# Side-chain substitutions in a minibinder against a Solitalea DUF3347 protein

The starting design is a 68-residue minibinder with two helices, modelled against a DUF3347 domain-containing protein from Solitalea.

Target sequence: MKIKFYIATALVAGVLAACNGQSKKAEAHDHSSHEGHDHEAEAAQTSTANPVLNNEALNNVYAHYIHLKNNLVASNEAEAKTAAQAVKTALDALKDPEATKAAETSASAADLKTLRASFDALTKQVERLIKKTGVKSGEIYVEFCPMANNDKGGYWLSNNKEIQNPYYGDQMMKCGSVKETLKQ

Starting design: QSALEEFFQFAEDMASYMRYKVREARREIRRSGSRRVARRTIRELMRTYRRHMRKLRRKFRKALRELQ

Predicted structure:
Amino acid sequence: MKIKFYIATALVAGVLAACNGQSKKAEAHDHSSHEGHDHEAEAAQTSTANPVLNNEALNNVYAHYIHLKNNLVASNEAEAKTAAQAVKTALDALKDPEATKAAETSASAADLKTLRASFDALTKQVERLIKKTGVKSGEIYVEFCPMANNDKGGYWLSNNKEIQNPYYGDQMMKCGSVKETLKQ
Amino acid sequence: QSALEEFFQFAEDMASYMRYKVREARREIRRSGSRRVARRTIRELMRTYRRHMRKLRRKFRKALRELQ
Repeated sequence: MKIKFYIATALVAGVLAACNGQSKKAEAHDHSSHEGHDHEAEAAQTSTANPVLNNEALNNVYAHYIHLKNNLVASNEAEAKTAAQAVKTALDALKDPEATKAAETSASAADLKTLRASFDALTKQVERLIKKTGVKSGEIYVEFCPMANNDKGGYWLSNNKEIQNPYYGDQMMKCGSVKETLKQ
Repeated sequence: QSALEEFFQFAEDMASYMRYKVREARREIRRSGSRRVARRTIRELMRTYRRHMRKLRRKFRKALRELQ
């Protein structure tokens, strides 16, 4: 075999072996008494300059979209549902039927799982509108996790190159990479 | 992005994903206590692994072509 098989095989085999070695974390339940305060929105975003788009209504859409994305990262179901409704309300002002349809699917999602399943389609519509309108200043990163949505992949937009995965949250926070940068 | 960078990124993502899937499979097998569920779960895990290995090999071949 050529180098490619050995490299790829070693990486995956090593991961599987490591997972096999530490399956019993009994301490995960040793701490029964806790109103441990882990409520923080660990999705507190890294502060970066907000991008500006060439359309004011779209700026409003994008702000609500980012709030939705951050709450999916944090697995905050109630806040994510509220943010999805705000995205729909903001998108209604643009009178774009395809974006409105995607936003309605997200806004009507009953739980976090269903909302995450709708998010890639919503992202594609927001990205399309941004590309049609143009970025006036700043940068927007198009990020992608190939493992999302049962291996069909999932995109999201971010103000930050740092990968914070909205499809998996803490389960696979770092799954993904920047695929494109939208800018002037 | 170079094909080499794409290969390394996919390899890292695949490692994370397979770790997650193994944890999920172990929980499902333990919860069910069923040999039938265990066999099905292991088969599904192996199908997922093989699917991603095919993608990884394609990215590796592309990277090799760019290094010629």

The binder's first helix lies along target loops bearing Pro146, Met147, Asp151 and the stretch from Tyr168 to Gly176, while its second helix also reaches Asp151. Both helices touch the target's N-terminal region. All structures and binding effects described here are inferred by computation, not observed. Each variant alters one binder residue in the current lead, initially the starting design.

## The methionine-bearing loops and the second helix

S16A replaces a first-helix serine that only grazes target Met172. Incorporating it is predicted not to alter affinity appreciably. Alanine rests against Met172, but binder Gln9 and Tyr20 lose contacts with target Ser177 and Met172, respectively, perhaps offsetting the gain. Serine stays.

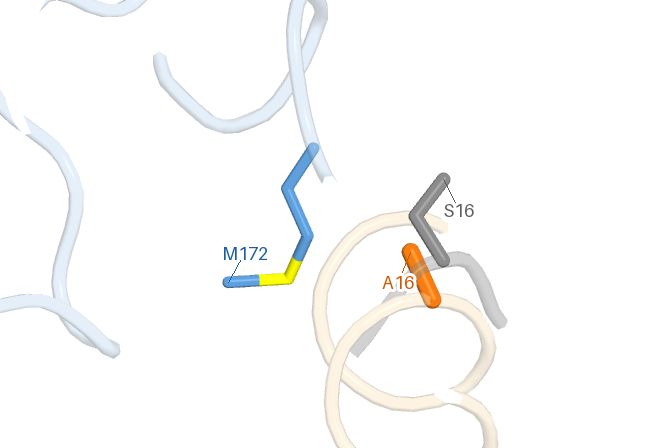
S16A beside target Met172, with the old side chain gray, the new one orange and target residues blue, as in all close-ups. Here and below, any dashes link polar atoms that lie close in one sampled model; a bond that most other predictions lack is treated as absent in the text.

R61H alters a second-helix arginine with no consistent target contact. The variant's computed affinity is similar to the current lead's. The binder settles differently, but histidine also finds no partner, and it is not adopted.

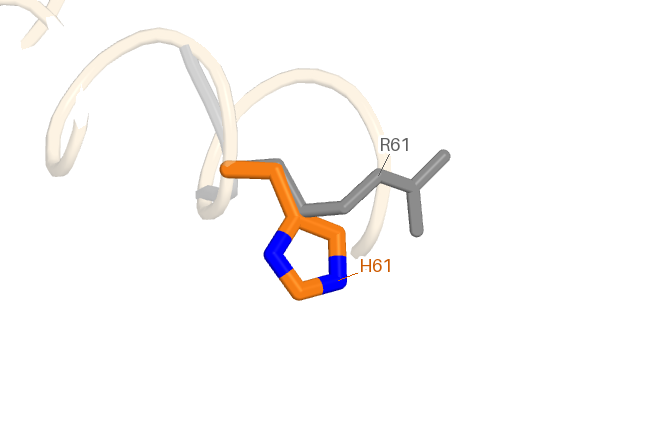
R61H, with the old binder overlaid on the new pose and no target residue near enough to draw.

Y17R replaces a first-helix tyrosine that lies against target Met147, Asp151 and Met172 and hydrogen-bonds to Asp151. Once it is made, the predicted interaction is undermined, and the binder cannot be placed reliably. Arginine could in principle pair with the aspartate, but probably cannot replace a ring between two methionines. Tyrosine stays.

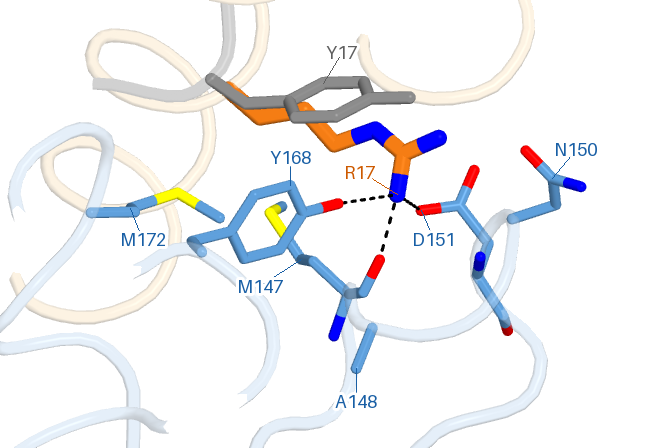
Y17R among target Met147, Asp151, Tyr168 and Met172.

L56M changes a second-helix leucine that makes no lasting contact with the target. It is expected to leave affinity about the same. Methionine is equally unengaged; as the binder moves, its Val22 meets target Val15 and its Asp13 loses a hydrogen bond to the target's Gly176 backbone. Leucine is retained.

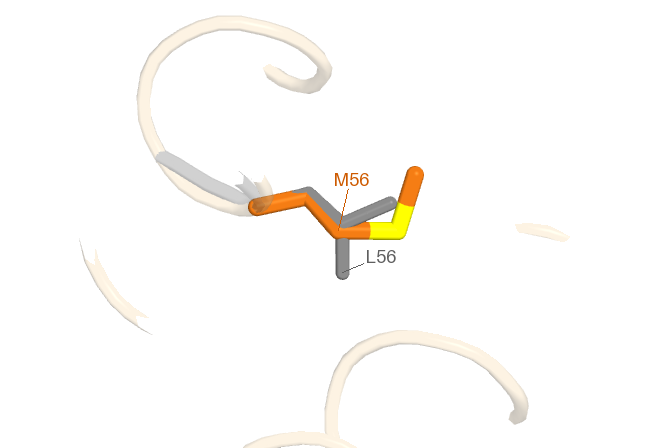
L56M, with the old binder superimposed on the new pose and no target residue within drawing range.

F60M removes a second-helix ring that leans on target Lys4. Modelled affinity is again comparable to the lead's. The binder repositions and methionine keeps no regular contact, suggesting that the Lys4 contact contributes little. The substitution is set aside.

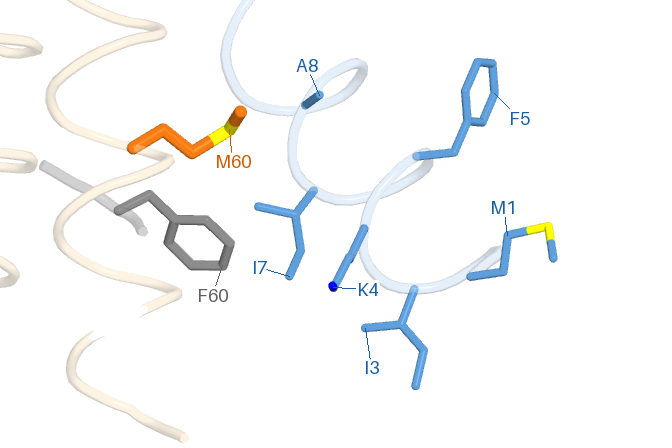
F60M near target Ile3, Lys4, Phe5 and Ile7.

## The first helix from Cys175 to Tyr168 of the target

D13W replaces an aspartate that touches target Pro146 and Cys175 and hydrogen-bonds to the Gly176 backbone. With it, the computed interaction is strengthened. Tryptophan covers Pro146, Met147, Cys175 and Gly176 and bonds to the Lys174 backbone, so this largely nonpolar patch seems to suit a broad ring with a hydrogen-bond donor.

In the adjusted pose, binder Ser16 meets target Met172 and binder Arg23 bonds to target Gln171. Binder Gln9 releases target Gly176 and Ser177, and binder Phe10 leaves Pro146. D13W becomes the current lead.

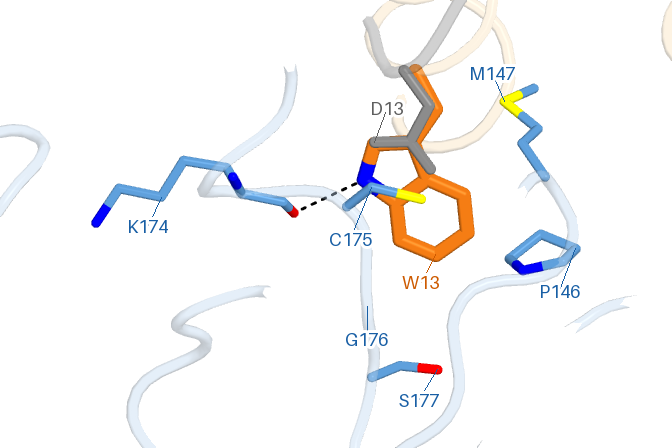
D13W with target Pro146, Met147, Lys174, Cys175 and Gly176.

Y20L exchanges a tyrosine that now rests on target Tyr168 and Gln171. Incorporating it is predicted to boost affinity greatly. Leucine touches only Tyr168, while binder Lys21 gains a hydrogen bond to target Asn150 and binder Arg23 loses its bond to Gln171. A smaller aliphatic group may let the helix seat better. The lead now carries D13W/Y20L.

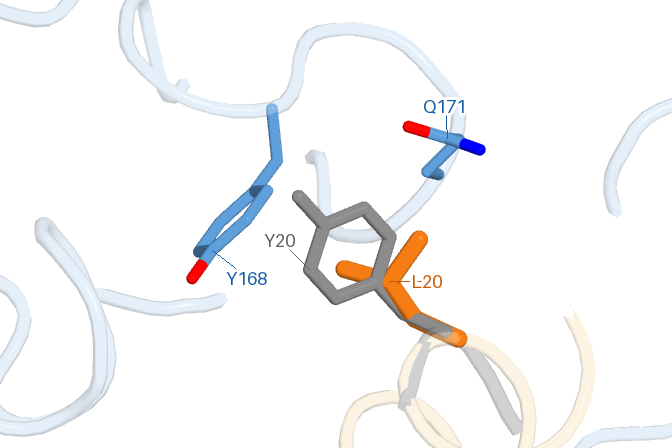
Y20L beside target Tyr168 and Gln171, with the old binder overlaid on the new pose.

M14F alters a methionine that just brushes target Met147. The variant's predicted affinity is lower than the lead's. Phenylalanine contacts target Leu11 instead, and the bond from binder Lys21 to target Asn150 disappears, possibly reflecting a small disturbance of the helix. Methionine stays.

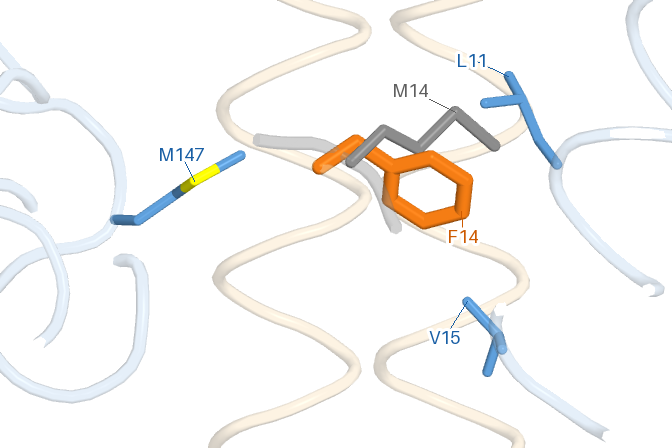
M14F with target Leu11, Val15 and Met147.

L20F puts a ring in place of the leucine against target Tyr168. Once it is made, the modelled interaction is severely weakened. Phenylalanine touches Tyr168 and Gln171, as tyrosine did. Since it lacks tyrosine's hydroxyl, the ring itself is the likely liability, and leucine is kept.

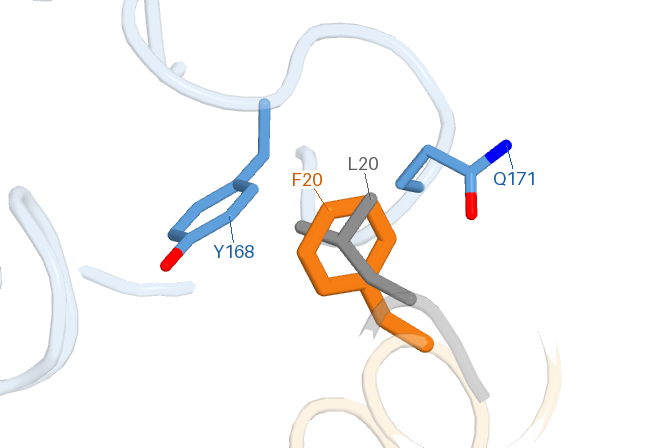
L20F against target Tyr168 and Gln171.

W13K replaces the tryptophan that spans target Pro146, Met147, Cys175 and Gly176 and bonds to the Lys174 backbone. It is expected to reduce affinity sharply, and no dependable binding arrangement emerges. Lysine can donate hydrogen bonds, but its slender, charged side chain presumably cannot cover this patch. Tryptophan remains.

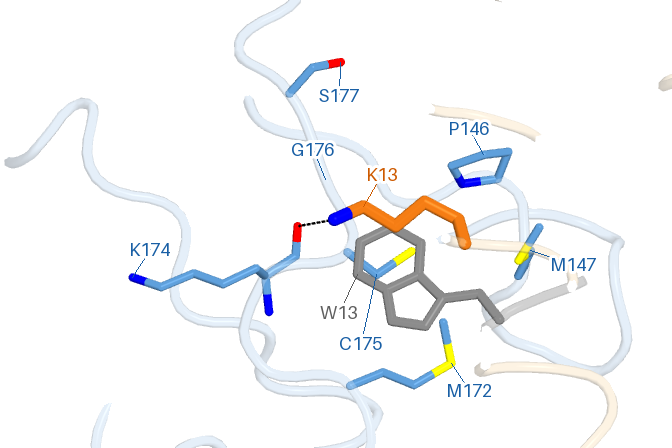
W13K near target Pro146, Met147 and Lys174 through Ser177.

S16Y enlarges the serine that now sits against target Met172. Computed affinity is far lower than the lead's. Tyrosine still touches Met172, but the binder is displaced and its Leu20 also meets that methionine. Given that alanine was tolerated in the starting design, the site probably has room only for small residues. Serine is kept.

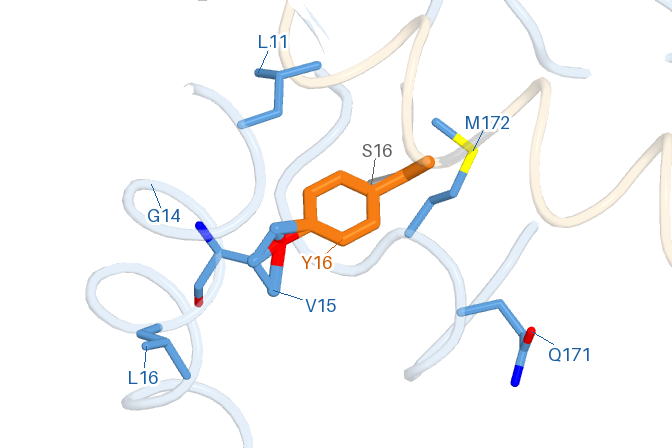
S16Y with target Leu11, Val15, Gln171 and Met172, the old binder overlaid on the new pose.

M14L offers a branched alternative to the methionine that skims target Met147. With this substitution, the predicted interaction is weakened. Leucine engages Met147 more fully and binder Leu20 reaches target Met172, yet the bond from binder Lys21 to target Asn150 is lost, as with phenylalanine. Methionine, which stays, may be flexible enough to accommodate that bond.

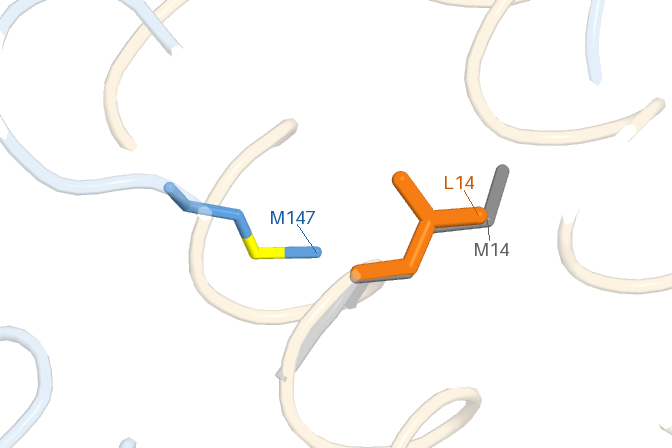
M14L beside target Met147, with the old binder superimposed on the new pose.

W13E puts an acid in place of the tryptophan covering target Pro146, Met147, Cys175 and Gly176. Incorporating it is predicted to cut affinity substantially. The binder moves, and glutamate mimics the original aspartate, touching Pro146 and Cys175 and bonding to the Gly176 backbone, as binder Gln9 again does. These polar contacts apparently cannot replace the ring's coverage, so tryptophan stays.

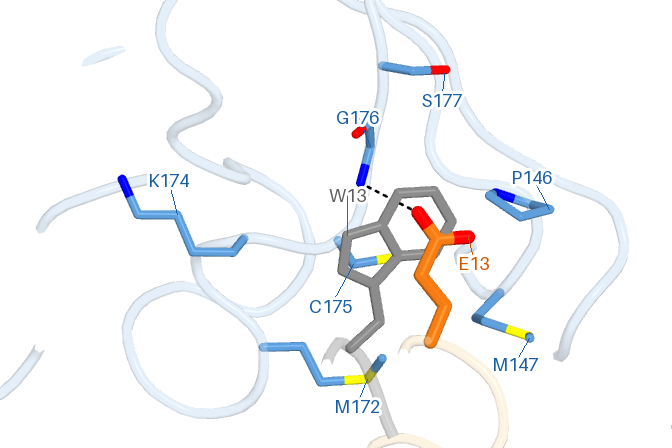
W13E with target Pro146, Met147, Cys175 and Gly176.

L20V shortens the leucine resting on target Tyr168. Modelled affinity is similar to the lead's. Valine touches target Gln171 instead, and binder Arg19 loses contact with target Cys19. Compact aliphatic character therefore seems more important here than which neighbour is touched. The lead keeps leucine.

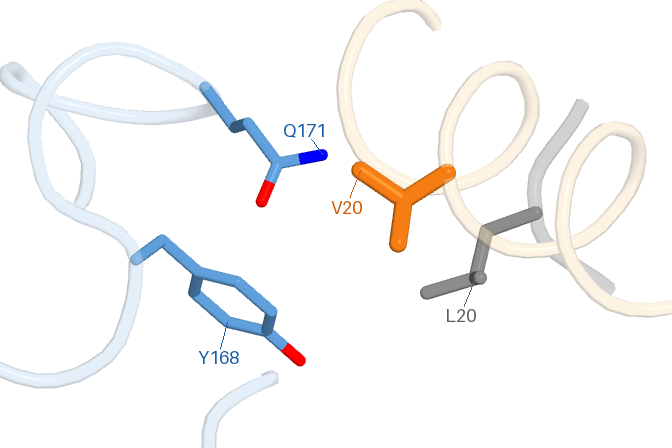
L20V next to target Tyr168 and Gln171.

## The second helix opposite target Val12 and Asp151

Y49W enlarges a tyrosine that lies against target Val12. Once it is made, the computed interaction is roughly preserved. The binder reorients and tryptophan has no persistent partner, implying that the Val12 contact is dispensable. Tyrosine is retained.

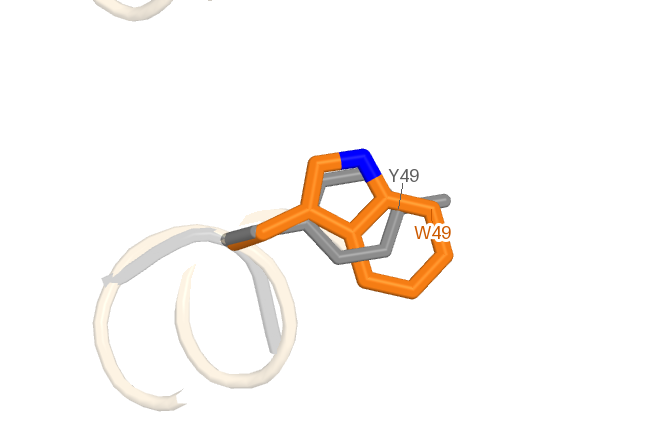
Y49W, with the old binder overlaid on the new pose and no target residue close enough to show.

H52N replaces a histidine that touches target Met147 and hydrogen-bonds to Asp151. Incorporating it is predicted to boost affinity. Asparagine gives up Met147 but keeps the Asp151 bond. Meanwhile binder Phe10 regains target Pro146, binder Tyr17 adds a bond to the Asp151 backbone, and binder Arg19 reaches target Gln22. The smaller amide may let the first helix settle more closely. H52N joins the lead.

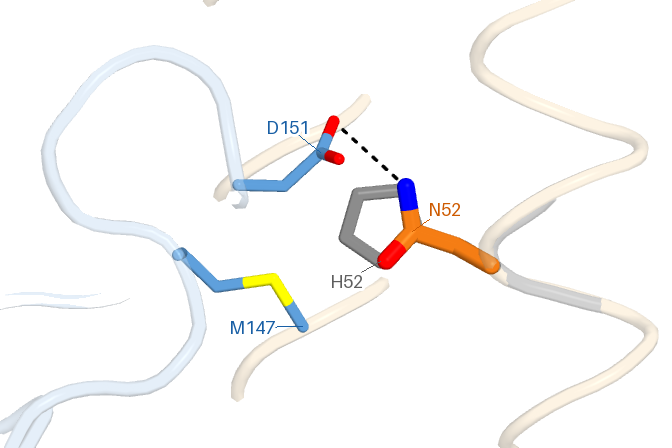
H52N with target Met147 and Asp151.

## What the target asks of a binder

The best design overall is D13W/Y20L/H52N. Its predicted binding is far better than the starting design's, and its interface is modelled with confidence.

Final design: QSALEEFFQFAEWMASYMRLKVREARREIRRSGSRRVARRTIRELMRTYRRNMRKLRRKFRKALRELQ

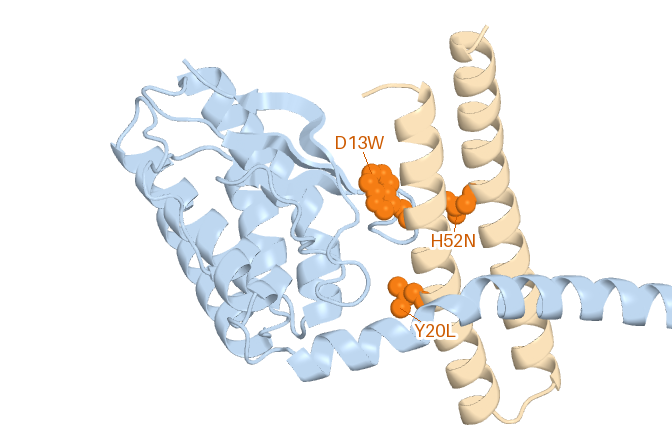
The whole final complex, with the target pale blue, the binder pale orange and the side chains that differ from the start as orange spheres.

The predictions favor a first helix that covers the target's loops with well-placed rings. Binder Trp13 spans Pro146, Met147, Cys175 and Gly176 while bonding to the Lys174 backbone, with binder Phe10 alongside. Binder Tyr17 bridges target Met147, Tyr168 and Met172 and bonds to Asp151. Neighbouring binder positions call for less bulk: serine or alanine at 16, leucine or valine at 20, and flexible methionine at 14.

Polar contacts complete the modelled interface. Target Asp151 forms a salt bridge with binder Arg51 and hydrogen-bonds to binder Asn52, which is preferred over histidine. Binder Lys55 bonds to the Asp151 backbone and binder Lys21 to target Asn150, although neither these lysines nor Arg51 is tested by substitution. Binder positions 49, 56, 60 and 61 appear indifferent to the changes tried.

The predictions argue against charged residues at binder position 13, arginine at 17, aromatic rings at 14, 16 or 20, and leucine at 14.